Student: The target is 6-carboxy-5,6,7,8-tetrahydropterin synthase.

Target sequence: MNVCVTKAFTFDAAHNLTNYKGKCEALHGHTYRLEVTVCGTPNELENGLLMDFGDLKDLVNKEVLSKLDHSYLNDHFEQPSTELVAMWVFETLKPHVEKLGLVLTSVKLFETATSWVEIKADASRGD

Starting binder: NKKEKKLIEQFMDRVDETDDLKELVKLFWVLKRRYAQYENDENMQKAEAIAEEVEANEEPSEEFKREKIRQLKKILRKFLRKVYRDQ

All structures, gains, losses and unchanged outcomes here are computed rather than measured.

What does the mutant L7→Y/R14→Q/K26→R/R34→V do?

Tutor: It gives a large predicted loss. In the starting binder, L7 and R14 on helix 1 lie against target Y72 and L27, respectively. On helix 2, K26 touches target D12 and hydrogen-bonds to T31, while R34 meets target Y72 and forms a salt bridge with D75. Valine cannot keep that bridge, but the mutant has no reliable placement, and no single swap can be blamed. The start remains the working design.

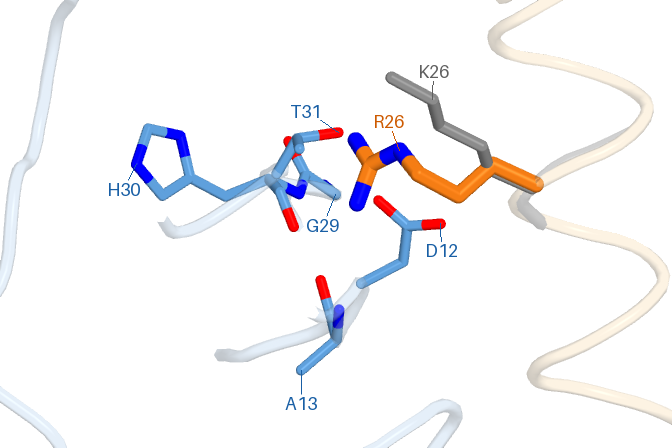
K26→R is overlaid on the earlier pose near target D12, G29, H30 and T31, with the old side chain gray, the new one orange and target residues blue. These views use one predicted model apiece and draw its polar contacts as dashes; a bond that most other predictions lack is treated as absent in the text.

Student: What about Q10→M alone, on helix 1?

Tutor: Predicted affinity falls sharply. Binder Q10 hydrogen-bonds to target N16, whereas methionine only grazes N16, C24, E25, L27 and Y72, and the binder shifts. In this setting, it seems to give up a polar bond without finding snug packing in return.

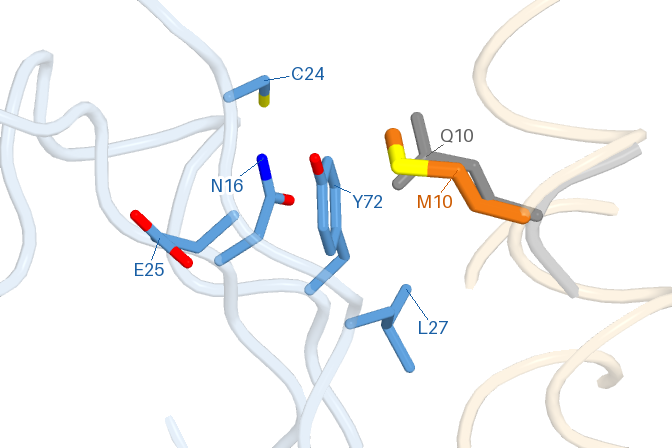
Q10→M is shown with target N16, C24, E25, L27 and Y72.

Student: How does F11→W/K26→Y/L27→Y/V30→T fare?

Tutor: It is expected to be a much weaker binder. Beforehand, binder F11 rests on target L27, which the binder's own L27, on helix 2, only brushes. Binder V30 fits against target A13, A14 and H70. Larger aromatics might crowd this face, and threonine adds polarity, but the new contacts are too uncertain to check either idea.

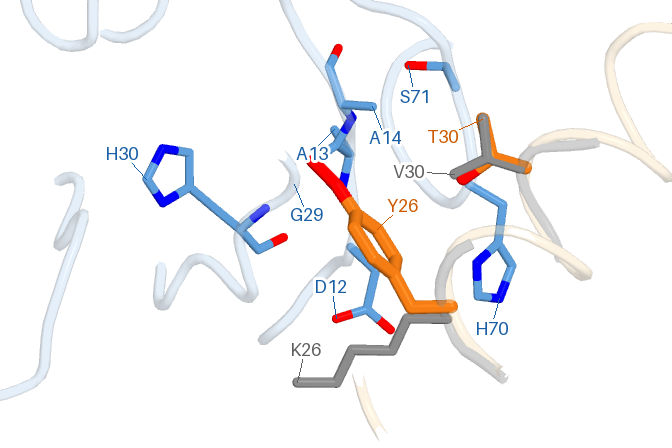
K26→Y and V30→T appear with target D12, A13, A14, H30 and H70.

Student: And W29→V, on helix 2?

Tutor: That is a large predicted loss. Binder W29 lies against target H70, and valine still reaches it. A small branched side chain probably cannot replace the broad, flat surface that tryptophan offers a histidine ring.

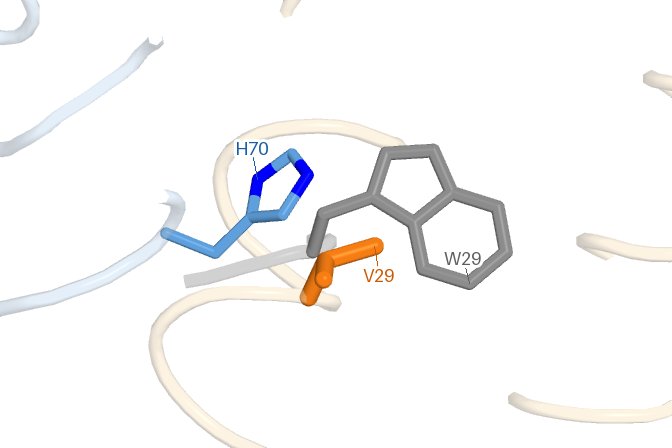
W29→V is shown beside target H70.

Student: What happens with Q10→N/R14→M/V30→N/R33→E?

Tutor: Predicted affinity falls steeply. In the working design, R33 on helix 2 hydrogen-bonds to the backbone of target S66 and D69 and leans on K67 and H70. Glutamate cannot donate such bonds, and asparagine at binder position 30 would bring a polar group to the target's alanines. Either could hurt, as could the helix 1 swaps, but the mutant cannot be placed with confidence.

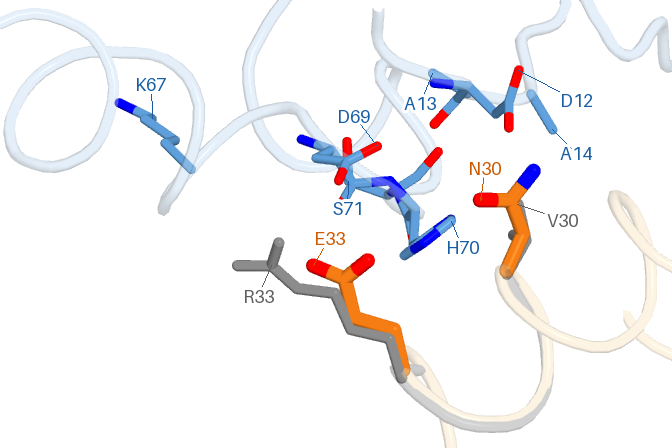
V30→N and R33→E are overlaid on the earlier pose near target A13, A14, K67, D69 and H70.

Student: Does E55→R, on helix 3, change anything?

Tutor: Predicted affinity stays about level. Neither side chain keeps up a contact with the target, which may be why reversing the charge matters so little. The swap is not kept.

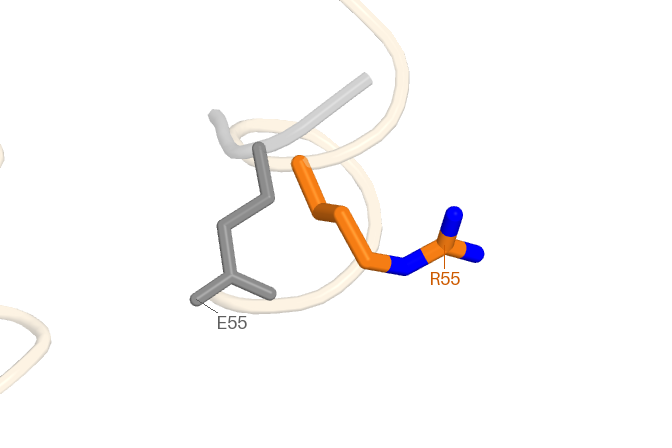
E55→R is shown with no target residue close enough to draw.

Student: What of Q10→W/F11→M/W29→H/R33→Q?

Tutor: A much weaker binder is expected. The swaps replace the side chains that meet target N16, L27, H70 and the backbone at S66 and D69. No dependable arrangement emerges for the mutant, so their separate effects are unknown.

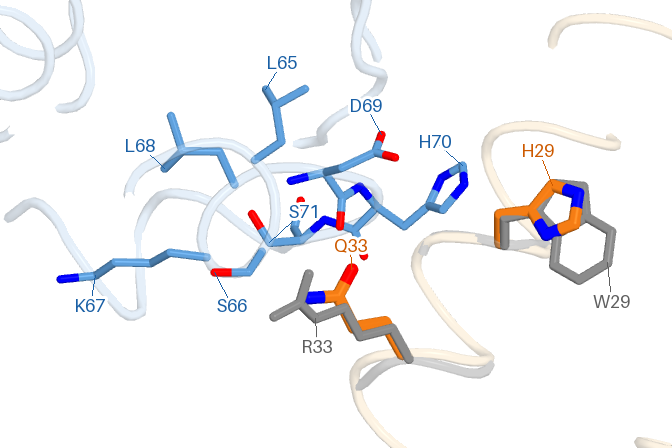
R33→Q and W29→H are overlaid on the earlier pose near target S66, K67, D69 and H70.

Student: And F11→I/R14→L/K26→R/L27→E?

Tutor: The predicted loss is large. Binder I11 meets target Y72 where F11 met L27, while L14 keeps its predecessor's contact with target L27. Binder R26 retains target D12 and T31, adding H30 and a hydrogen bond to the G29 backbone, and binder E27 has no lasting partner. These contacts do not readily explain the loss, though removing the aromatic ring or adding an unpaired charge may contribute.

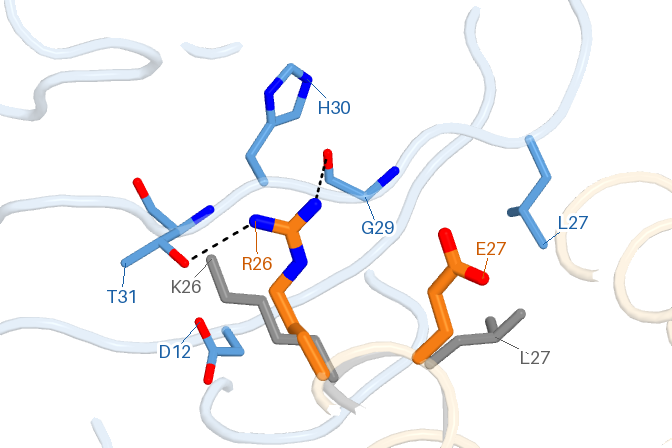
Binder swaps K26→R and L27→E appear with target D12, L27, G29, H30 and T31.

Student: How about Q10→N by itself?

Tutor: Predicted affinity falls a long way. Asparagine keeps glutamine's amide but is one carbon shorter, so it may fail to reach target N16. That remains an inference, since the mutant's position on the target is unresolved.

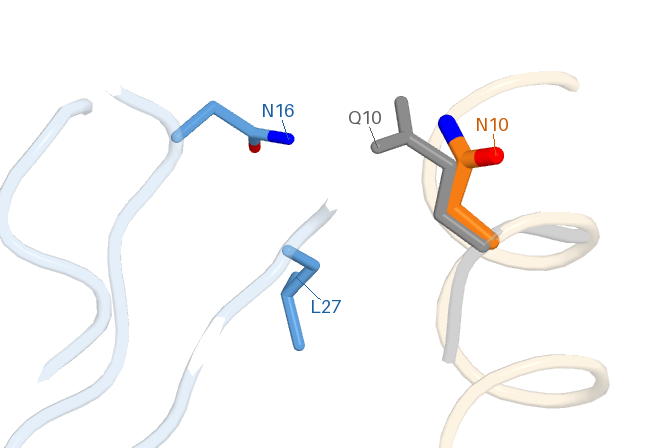
Q10→N is overlaid on the earlier pose near target N16 and L27.

Student: What does Q10→M/K22→D/A49→R/E55→R give?

Tutor: A predicted gain, and this mutant becomes the working design. Binder M10 now nestles against target N16 and L27 in place of glutamine's hydrogen bond. Binder position 22 on helix 2, and 49 and 55 on helix 3, have no lasting target contact before or after. Elsewhere, binder F11 picks up target A14, binder E23 touches target G29 and hydrogen-bonds to its backbone, and binder R34 leaves target Y72.

Alone, Q10→M is a large predicted loss and E55→R is neutral, so the combination matters. The charge swaps may help the binder settle where methionine fits, but none can be credited individually.

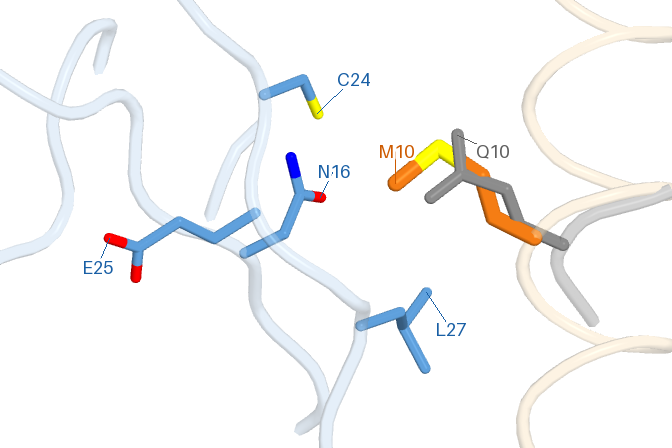
Q10→M is shown with target N16, C24, E25 and L27.

Student: From that design, what does R14→H/L27→F/V30→T/R34→P do?

Tutor: It is expected to bind far more weakly. In the working design, R14 contacts target L27 and H28, binder L27 meets target G29, and V30 sits among target A13, A14, H70 and S71. Proline removes binder R34's means of pairing with target D75 and may distort helix 2, although there is no trustworthy pose to show which swap matters.

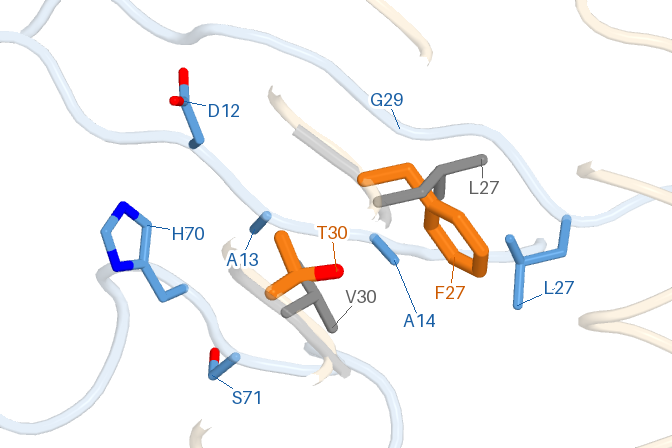
Binder swaps V30→T and L27→F are overlaid on the earlier pose near target A13, A14, L27, G29 and H70.

Student: How does W29→Y compare?

Tutor: Predicted affinity falls. Tyrosine still lies against target H70, but binder F11 loses target A14, R14 loses H28, and E23 loses its bond to G29. Binder F11, V30 and R34 gain contact with target Y72. The smaller ring seems to alter how both helices sit.

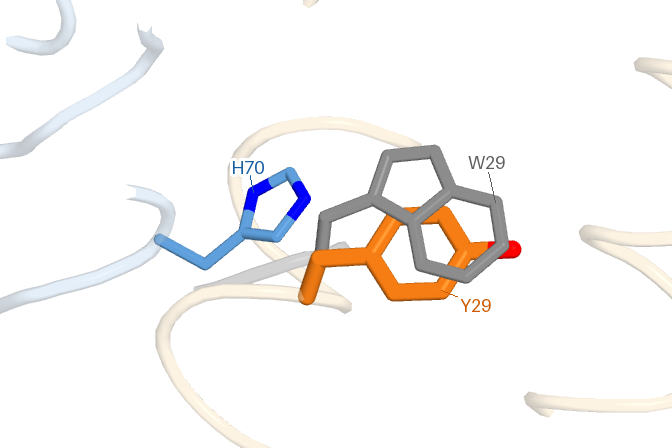
W29→Y is shown beside target H70.

Student: And E23→P, on helix 2?

Tutor: That brings a large predicted loss. Proline gives up glutamate's packing and hydrogen bond at target G29. Binder K26 gains a salt bridge to target D12, but M10, F11 and R14 lose target L27, A14 and H28, respectively. Both the missing bond and proline's constrained backbone could be responsible.

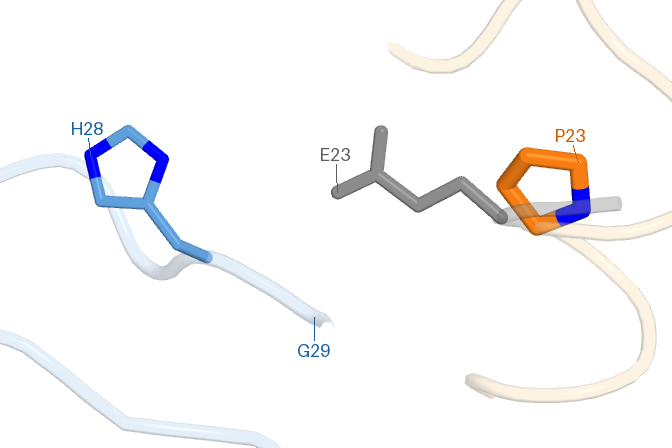
E23→P is shown with target H28 and G29.

Student: What about R33→N?

Tutor: Predicted binding is essentially unchanged. Asparagine hydrogen-bonds to the backbone of target H70 instead of S66 and D69, and still rests against H70. The shorter side chain apparently finds an adequate substitute. The working design keeps R33.

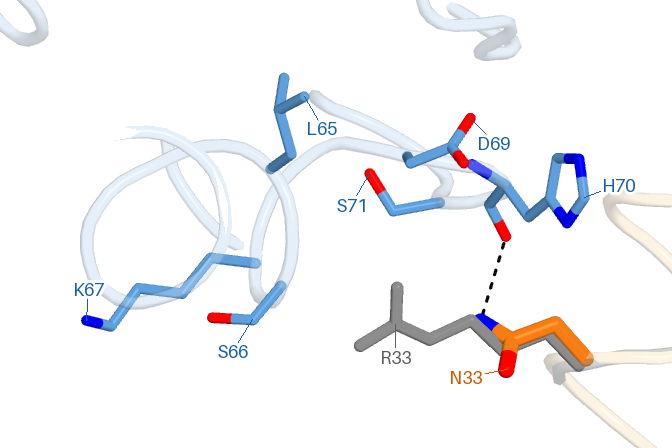
R33→N is shown with target S66, K67, D69, H70 and S71.

Student: And R33→K?

Tutor: The predicted effect is neutral, so R33 stays. Lysine preserves the backbone bonds to target S66 and D69 and the contact with H70. Together with asparagine, it suggests that donating a hydrogen bond may matter more here than carrying a charge.

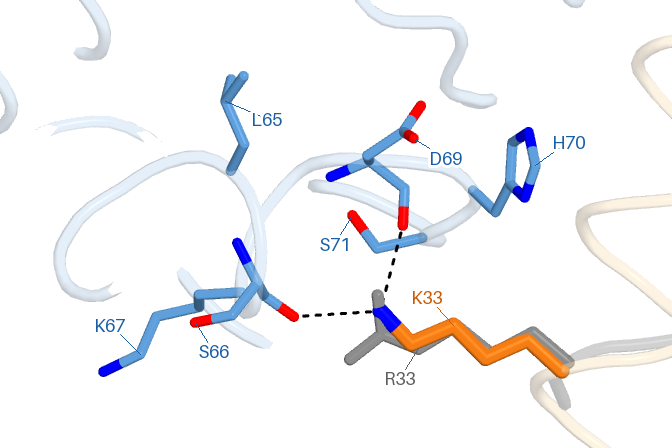
R33→K is shown with target S66, K67, D69, H70 and S71.

Student: What does W29→Q do?

Tutor: It is expected to be a much weaker binder. Glutamine still touches target H70, but binder F11 and R14 lose target A14 and H28, and E23 loses its bond to target G29. Valine and glutamine both bring large predicted losses and tyrosine a milder one, which suggests a need for a broad aromatic surface.

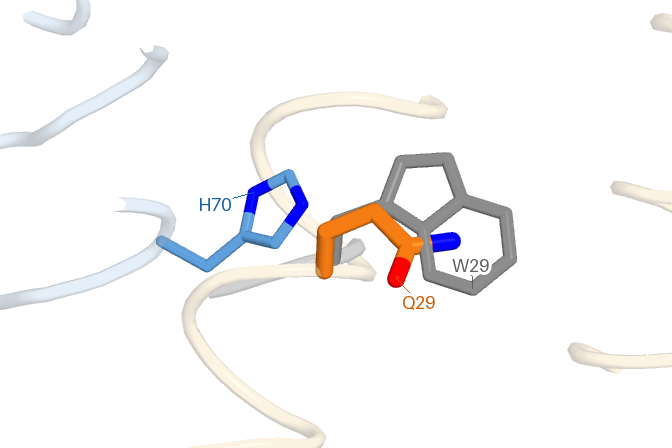
W29→Q is shown beside target H70.

Student: How does K26→A fare?

Tutor: Predicted affinity rises greatly, and the swap joins the working design. Lysine touches target D12 and H30 and hydrogen-bonds to T31, while alanine keeps only D12, so the contacts alone do not explain the gain. Alanine favors helices and may spare the cost of confining a long, charged side chain. Arginine and tyrosine here appear only in mutants with large predicted losses, which fits, but other swaps accompany them.

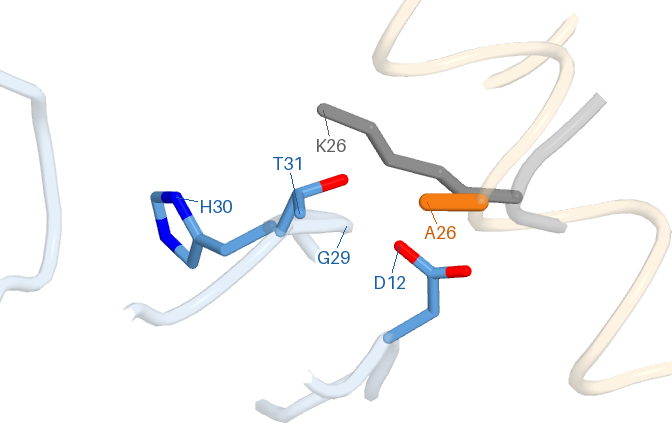
K26→A is shown with target D12, G29, H30 and T31.

Student: Which design is best overall?

Tutor: The one carrying Q10→M/K22→D/K26→A/A49→R/E55→R, which is expected to be a much stronger binder than the start and has a confidently modelled interface.

Its sequence is: NKKEKKLIEMFMDRVDETDDLDELVALFWVLKRRYAQYENDENMQKAERIAEEVRANEEPSEEFKREKIRQLKKILRKFLRKVYRDQ

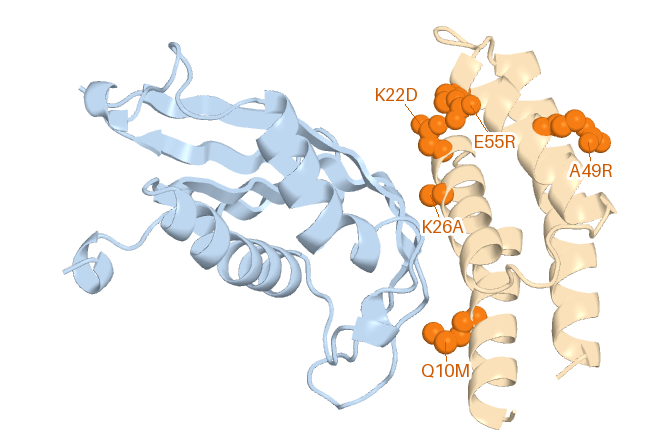
The final complex shows the target in pale blue and the binder in pale orange, with side chains that differ from the start as orange spheres.

Student: What does this target want from a binder?

Tutor: On helix 2, the predictions favor tryptophan at 29 against target H70, a small alanine at 26 beside target D12, and glutamate at 23 bonding to the target's G29 backbone. Position 33 accepts arginine, lysine or asparagine, each able to donate to the target backbone. Nonpolar V30 against target A13 and A14, and R34 paired with target D75, look worth keeping, though neither is changed alone.

On helix 1, the favored design sets L7 against target Y72 and gathers M10, F11 and R14 around target L27. Methionine at 10 is favored only in company with D22, R49 and R55, and the starting binder does better with glutamine than with methionine or asparagine. The predictions argue against shrinking W29, putting proline at 23, or replacing several interface side chains at once.